Reshaping a nanobody against RNA polymerase subunit alpha

The target is DNA-directed RNA polymerase subunit alpha from Planctomycetota, possibly a single domain of it: MARTRIPLDQQWVAEQKKTRMLASAVAELELDVRTVNGLEEAGVLYVSELIELTRAELDRIPNFGSKSVERIIQVLGEHGLALRSSWSSPAR

The starting nanobody, numbered sequentially along its chain: EVQLVESGGGTVQPGGSLRLSCEVSGTGFRIFMAGWDRQAPGKQRELVATIYNGDFAFYADSVKGRFAISRDKDKNTVYLEMNNLKPEDTAVYYCDVRWRYPGEIPVPTSWGQGTQVTVSS

The two are predicted to dock like this:
Amino acid sequence: MARTRIPLDQQWVAEQKKTRMLASAVAELELDVRTVNGLEEAGVLYVSELIELTRAELDRIPNFGSKSVERIIQVLGEHGLALRSSWSSPAR
Amino acid sequence: EVQLVESGGGTVQPGGSLRLSCEVSGTGFRIFMAGWDRQAPGKQRELVATIYNGDFAFYADSVKGRFAISRDKDKNTVYLEMNNLKPEDTAVYYCDVRWRYPGEIPVPTSWGQGTQVTVSS
């Protein structure tokens, strides 16, 4: 028998959806055009790149409305994703 | 695998200048963000400068107007020009890059081993 346990359907499906979302362009998120344009002008093109930014790093993007950052956080959360909470030191 | 080599550190007098370099080795990846941090003895690590792939940069207040971050995308190299150096700038300077290969998830973050900058009066 190659396998003795079947993974939980719900958890496995959620992991597949997260993996697909991470590979998606930011333009595929449920964000308004201004927010998408701001991310792309900053050179943040993929969800996998977006989640490596902290909130402060998003706030620094020029021409970004204050509601844009909150919407990004909300949309990421709807997909089980979050922004990077802090920058990690290599000295750890 | 991405490897970083920092260089350009040294000892200078106050008012002097240094140019730090961070060479990122490897192929087939995209750097979407890069930066420099520093850590002085007995102090917490602090952000110095960040450059976004869209060519704008952010600077800590303590270095604004004196430091300039840039990158050469053809050579995968990140630079920090440091002018009008002060004793307070003495620290180990670390380069960091955020990068991805096409199709890979998650996106790794890489750090350098650091280069020492000493400003002595």
């Amino acid at each position: 028998m190659a396998r003795t346990r079947i993974p939980l359907d719900q958890q496995w499906v959620a992991e597949q959806k997260k993996t697909r979302m991470l590979a998606s362009a930011v333009a595929e998120l449920e964000l308004d055009v201004r927010t998408v344009n701001g991310l792309e002008e900053a050179g943040v093109l993929y969800v996998s790149e977006l989640i490596e930014l902290t909130r402060a790093e998003l706030d620094r993007i020029p021409n970004f409305g204050s509601k844009s950052v909150e919407r990004i956080i909300q949309v990421l959360g709807e997909h089980g994703l979050a922004l990077r909470s802090s920058w990690s030191s290599p000295a750890r | 695998e991405v490897q970083l080599v920092e260089s350009g550190g040294g000892t200078v007098q106050p008012g002097g200048s240094l140019r730090l370099s961070c060479e990122v080795s490897g192929t087939g990846f995209r750097i979407f963000m890069a930066g420099w941090d520093r850590q002085a003895p007995g102090k917490q690590r602090e952000l110095v400068a960040t450059i976004y792939n869209g060519d704008f940069a952010f600077y800590a207040d303590s270095v604004k107007g004196r430091f300039a971050i840039s990158r050469d995308k053809d050579k995968n190299t990140v630079y920090l020009e440091m002018n009008n150096l002060k004793p307070e700038d003495t620290a180990v300077y670390y380069c960091d890059v955020r990068w991805r290969y096409p199709g890979e998830i998650p996106v790794p973050t890489s750090w350098g081993q650091g280069t020492q900058v000493t400003v002595s009066s």

Every structure and outcome here is a computed prediction, untested by experiment.

1. We begin with Gly54Gln+Phe56Ile+Phe58Arg in the binder's CDR2. Gly54 makes a backbone hydrogen bond with target Ala42, Phe56 covers target Ala42, Ile61 and Pro62, and Phe58 rests on target Arg60. This variant is predicted to bind far less strongly. No reliable pose emerges; Arg58 may repel the target's arginine.

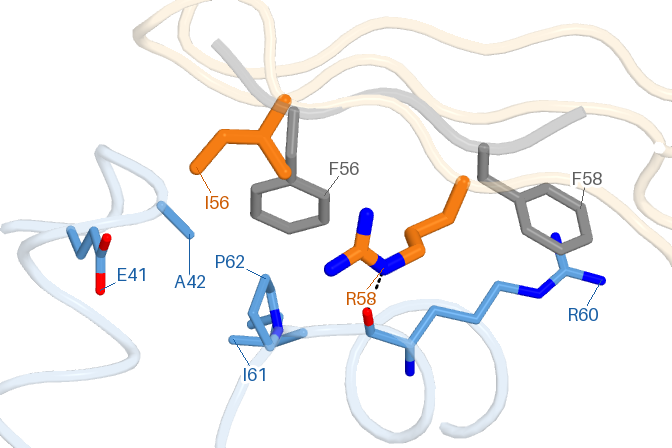
Phe56Ile and Phe58Arg near target Ala42, Arg60, Ile61 and Pro62, with old side chains gray, new ones orange and target residues blue. Dashes in these pictures mark polar contacts in a single prediction; the discussion ignores those that don't recur across predictions.

2. Next is Phe32Tyr+Phe56Met+Asp96Asn. Phe32, in CDR1, lies against target Glu49 and Glu52, Phe56 covers its nonpolar patch, and Asp96 has no lasting contact. Once these swaps are introduced, the predicted binding becomes much weaker. The model cannot place this variant, leaving the cause open.

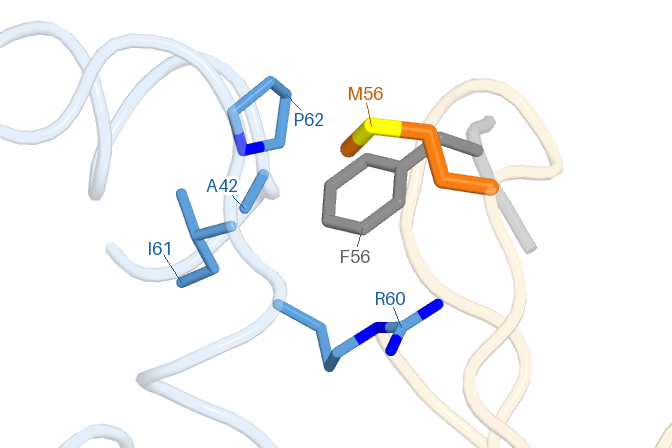
Phe56Met beside target Ala42, Ile61 and Pro62.

3. Consider Met33Val+Phe58Lys+Arg100Leu. Met33 touches target Leu53 and Glu57, Phe58 meets target Arg60, and Arg100, in CDR3, contacts target Tyr46 and Glu49 and hydrogen-bonds to Ser48. Relative to the parent, our best design so far, this is expected to bind far worse. The pose is uncertain, but again a positive charge replaces the ring facing Arg60.

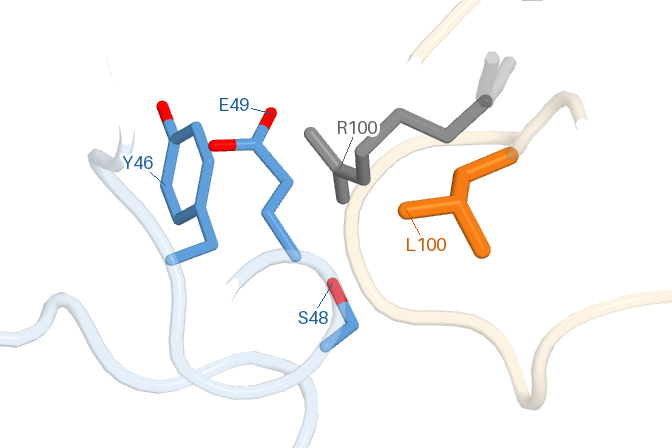
Arg100Leu near target Tyr46, Ser48 and Glu49.

4. Phe58Tyr+Arg98Lys+Arg100Ser revisits positions 58 and 100 and adds Arg98, which forms a salt bridge with target Glu57 and hydrogen-bonds to the Glu52 backbone. Given these swaps, the model expects improved binding, and this becomes the parent. Tyr58 stays on Arg60, Lys98 keeps both bonds while also leaning on Glu52, and Ser100 hydrogen-bonds to target Glu49. Shorter polar side chains may fit this acidic surface better, though no swap is tested alone.

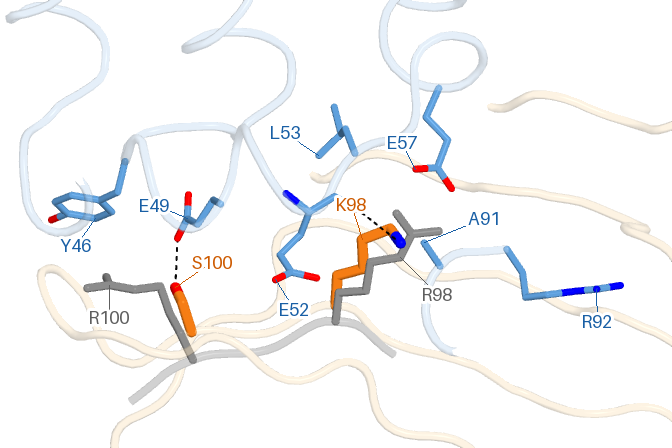
Arg98Lys and Arg100Ser near target Glu49, Glu52 and Glu57.

5. Now take Arg30Met+Lys98Ser+Val107Leu. Arg30 pairs with target Glu49, bonds to the Gly43 backbone and touches Leu45. Lys98 pairs with target Glu57, and Val107 grazes target Glu52. Edited this way, the binder is expected to hold the target far less strongly. No dependable pose is found, plausibly because both salt bridges are removed.

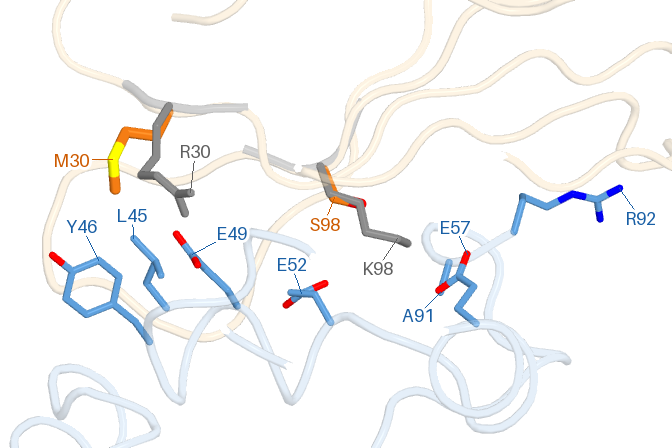
Lys98Ser and Arg30Met laid onto the parent's pose, near target Leu45, Glu49, Glu52 and Glu57.

6. In Asn53Tyr+Glu104Gly+Val107Ala, the outgoing Asn53 shares a backbone hydrogen bond with target Ala42, while Glu104 and Val107 just brush target Ser48 and Glu52. The variant is predicted to bind more strongly, and we carry it forward. Gly104 hydrogen-bonds to Ser48 through its backbone; Tyr53 and Ala107 touch the target only lightly. Shedding a negative charge near an acidic surface may help.

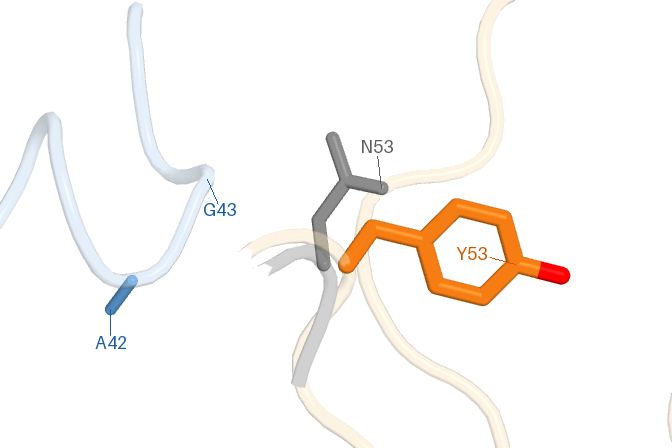
Asn53Tyr beside target Ala42 and Gly43.

7. We turn to Tyr52Ser+Gly54Gln+Pro106Arg. Tyr52 nestles against target Ala42, Glu57 and Ile61 and hydrogen-bonds to the Glu57 backbone. Gly54 bonds to target Ala42, and Pro106 touches target Leu22 and Ser48. With these in place, the binder is predicted to be much weaker. Its placement is unresolved; serine is probably too short to stand in for tyrosine.

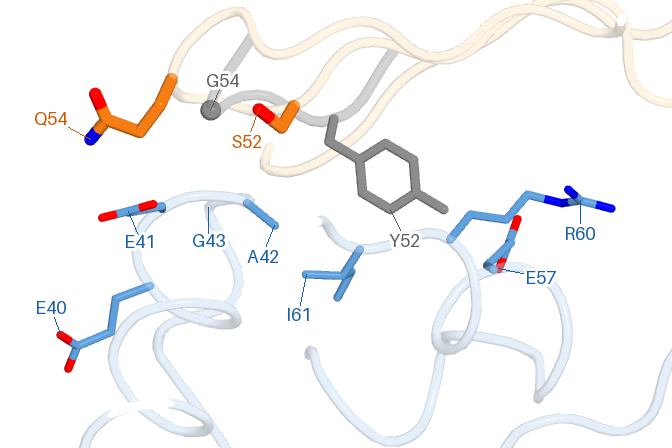
Tyr52Ser and Gly54Gln near target Ala42, Glu57 and Ile61.

8. Next comes Phe32Asn+Lys98Tyr+Pro108Met. Phe32 lies on target Glu49, Glu52 and Leu53. Lys98 pairs with target Glu57 but sits near the like-charged Arg84, and Pro108 has no regular partner. Relative to the parent, the computed binding is about the same, so the parent stays. The pose shifts and Tyr52 lets go of Glu57. Asn32 hydrogen-bonds to target Gly43 and Glu49, while Tyr98 bonds to the Glu49 backbone and covers Phe32's former patch, perhaps offsetting the lost salt bridge.

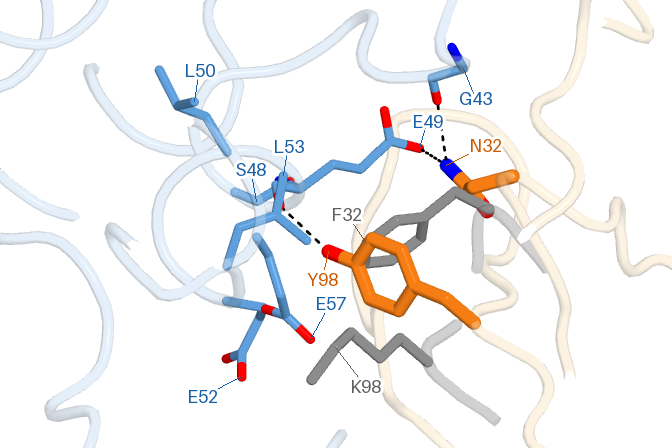
Lys98Tyr and Phe32Asn near target Gly43, Glu49, Glu52 and Leu53.

9. Gly104Thr+Pro108Leu+Thr109Trp lies entirely in CDR3. Gly104 bonds to target Ser48, Pro108 makes no steady contact, and Thr109 hydrogen-bonds to target Arg84. The model expects essentially unaltered binding, and we keep the parent. Thr104 loses the Ser48 bond, while Trp109 spreads over target Arg84, Ser88, Ser89 and Pro90. New packing may balance the lost hydrogen bonds.

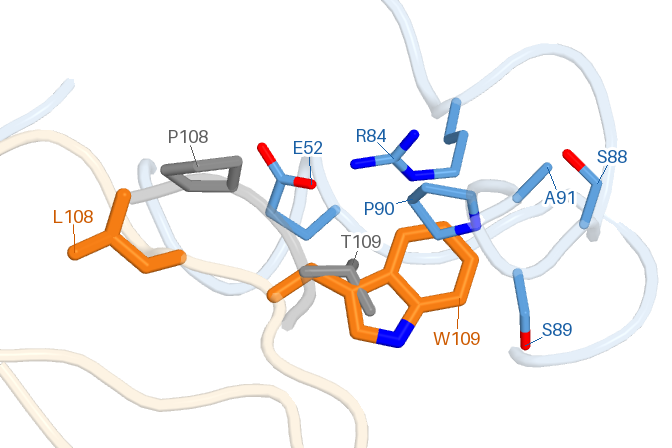
Thr109Trp and Pro108Leu near target Arg84, Ser88, Ser89 and Pro90.

10. With Phe32Leu+Tyr53Arg+Phe56Tyr, we replace Phe32 on target Glu49, Glu52 and Leu53, Tyr53 skimming target Ala42 and Gly43, and Phe56 on target Pro62. So edited, the binder is predicted to bind far less strongly. Leu32 now touches target Val44 and Glu49, Arg53 meets Gly43, and Tyr56 adds a bond to the Arg60 backbone. The binder's Tyr52 loses its packing against Glu57, so the core may be disturbed.

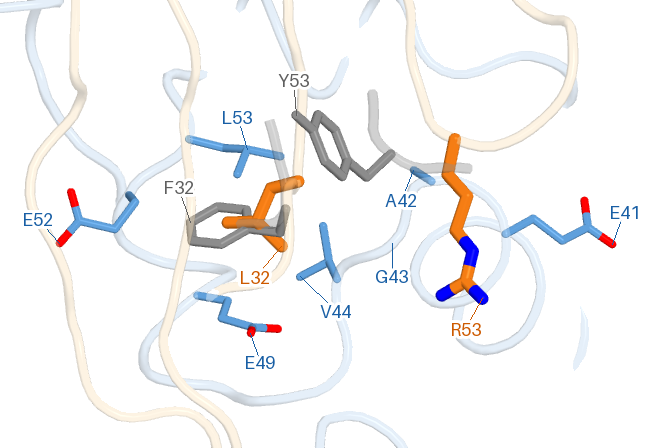
Phe32Leu and Tyr53Arg near target Gly43, Val44 and Glu49.

11. Phe32Leu+Tyr52Phe+Tyr58Phe repeats the leucine swap and removes the hydroxyls of Tyr52, bonded to target Glu57, and Tyr58, resting on target Arg60. This variant is expected to bind much less strongly. Phe58 keeps its contact, but Phe52 loses Glu57, and Leu32 again turns toward target Val44. Met33 also leaves target Leu53, and Lys98 drops its bond to target Glu52, suggesting a loosened centre.

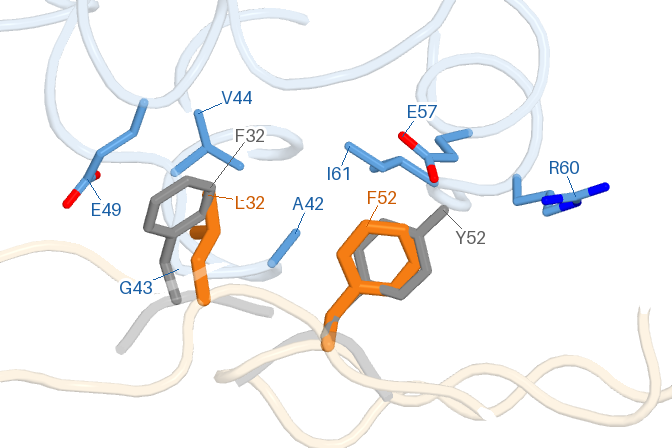
Phe32Leu and Tyr52Phe near target Val44, Glu49, Glu57 and Ile61.

12. Now we try Tyr52Phe+Gly104His+Ser110Tyr. Tyr52 and Gly104 bond to target Glu57 and Ser48 respectively, and Ser110 has no stable contact. Once these are introduced, the modelled binding becomes weaker. His104 keeps the backbone bond and Tyr110 finds no partner. Phe52 gains target Val44 and Leu53 but loses Glu57, while Phe32 and Met33 lose Leu53. The tyrosine hydroxyl may help hold the ring in position.

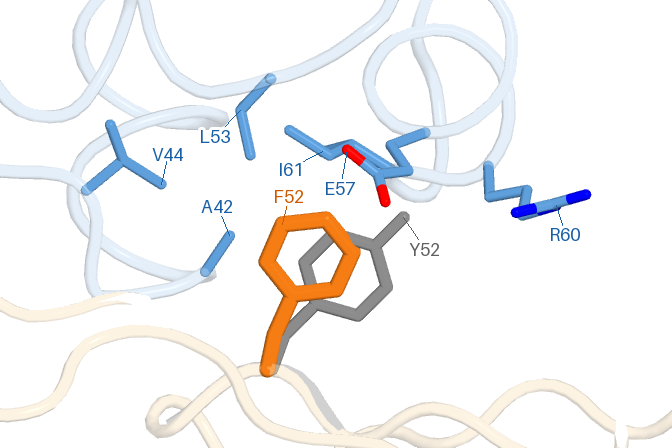
Tyr52Phe among target Ala42, Val44, Leu53, Glu57 and Ile61.

13. Phe56Trp+Gly103Leu+Gly104Ser enlarges Phe56, on target Pro62, along with Gly103, grazing target Ala23, and Gly104, bonded to target Ser48. Compared with the parent, it is predicted to bind worse. Trp56 reaches target Arg60 as well, Leu103 gains nothing, and Ser104 loses contact. Thr104 lost the same bond without an overall penalty, so the contacts do not fully explain this.

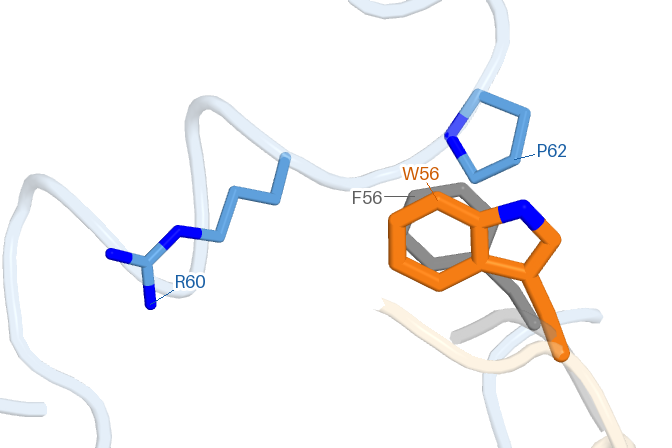
Phe56Trp beside target Arg60 and Pro62.

14. In Phe32Tyr+Tyr52Gly+Gly103Asp, the outgoing rings cover the target around Leu53 and Ile61 respectively, and Gly103 brushes target Ala23. Given these swaps, the model expects greatly diminished binding. It offers no trustworthy pose. Deleting the Tyr52 side chain is a plausible cause, although Tyr32 also appeared in an earlier unplaced variant.

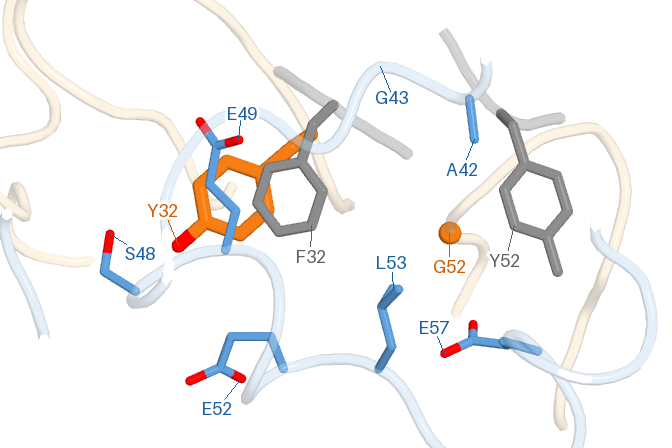
Phe32Tyr and Tyr52Gly near target Ala42, Glu49, Leu53 and Glu57.

15. Consider Gly54Asn+Tyr101Arg+Pro108Met. Gly54 has its backbone bond with target Ala42, and neither Tyr101 nor Pro108 holds a steady contact. With these swaps, the binder is expected to bind more strongly, and it becomes the parent. Asn54 packs against target Glu41 and hydrogen-bonds to its backbone, Met108 grazes target Glu52, and Arg101 stays free. The Glu41 contact may contribute, as may the extra positive charge.

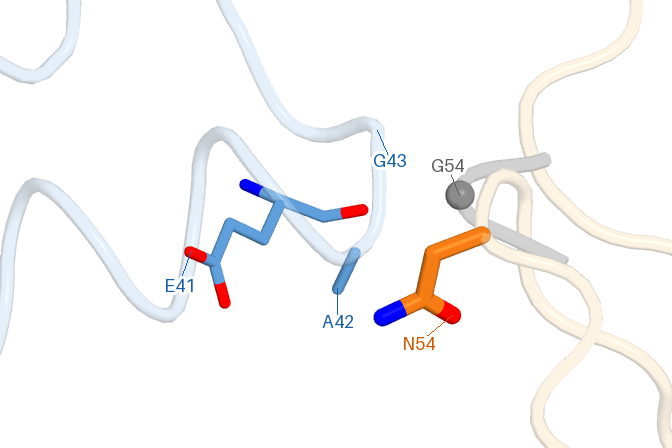
Gly54Asn beside target Glu41, Ala42 and Gly43.

16. Asn54Gly+Gly103Tyr+Thr109Arg changes Asn54, bonded to target Glu41, Gly103, skimming target Ala23 and Tyr46, and Thr109, now hydrogen-bonded to target Glu52. The variant is predicted to bind less strongly. Gly54 loses its bond and Tyr103 makes no lasting contact. Arg109 reaches target Trp87 and Ser88 but sits close to Arg84. The lost bonds and this repulsion could both matter.

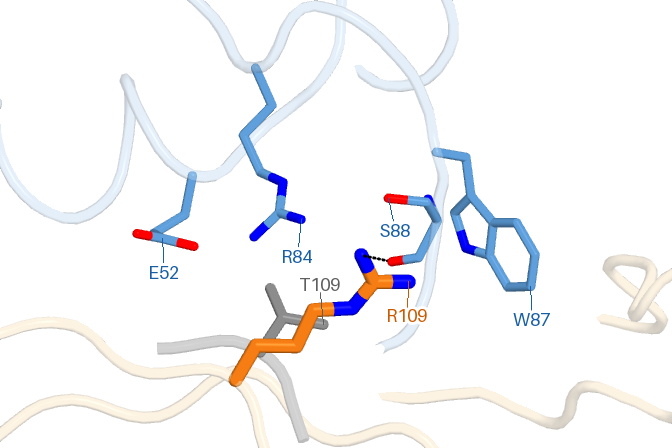
Thr109Arg near target Glu52, Arg84, Trp87 and Ser88.

The best design is variant 15, which includes the swaps of variants 4 and 6. It has a confidently modelled interface and is predicted to bind far better than the start: EVQLVESGGGTVQPGGSLRLSCEVSGTGFRIFMAGWDRQAPGKQRELVATIYYNDFAYYADSVKGRFAISRDKDKNTVYLEMNNLKPEDTAVYYCDVKWSRPGGIPAMTSWGQGTQVTVSS

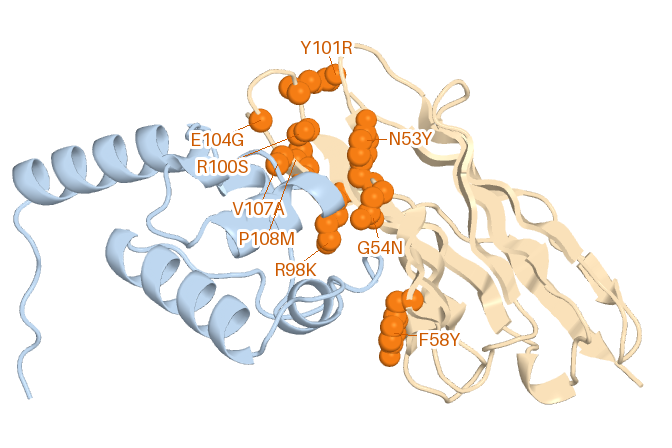
The final complex, with the target pale blue, the binder pale orange and side chains that differ from the start as orange spheres.

So what does this target want? Since swaps always came in groups, these are tendencies. Against its acidic Glu49, Glu52 and Glu57, the predictions favor positive charges at binder positions 30 and 98 and small hydroxyl side chains at 100 and 109, although Tyr98 and Trp109 are tolerated in combination. Phe32 and Met33 supply nonpolar packing alongside.

In CDR2, they favor Tyr52 against target Ile61 and the Glu57 backbone, Tyr53 by Gly43, Asn54 at Glu41, and aromatic rings at 56 and 58 over Pro62 and Arg60. Glycine at 104 and alanine at 107 suit the surface around target Ser48, while the unchanged framework Arg45 and Trp111 hold the target's tail around Pro90.

The predictions disfavor replacing Tyr52 or Phe56, putting leucine or tyrosine at 32 or glutamine at 54, enlarging Gly103, removing both salt bridges together, and placing positive charges at 58 or 109, facing the target's arginines.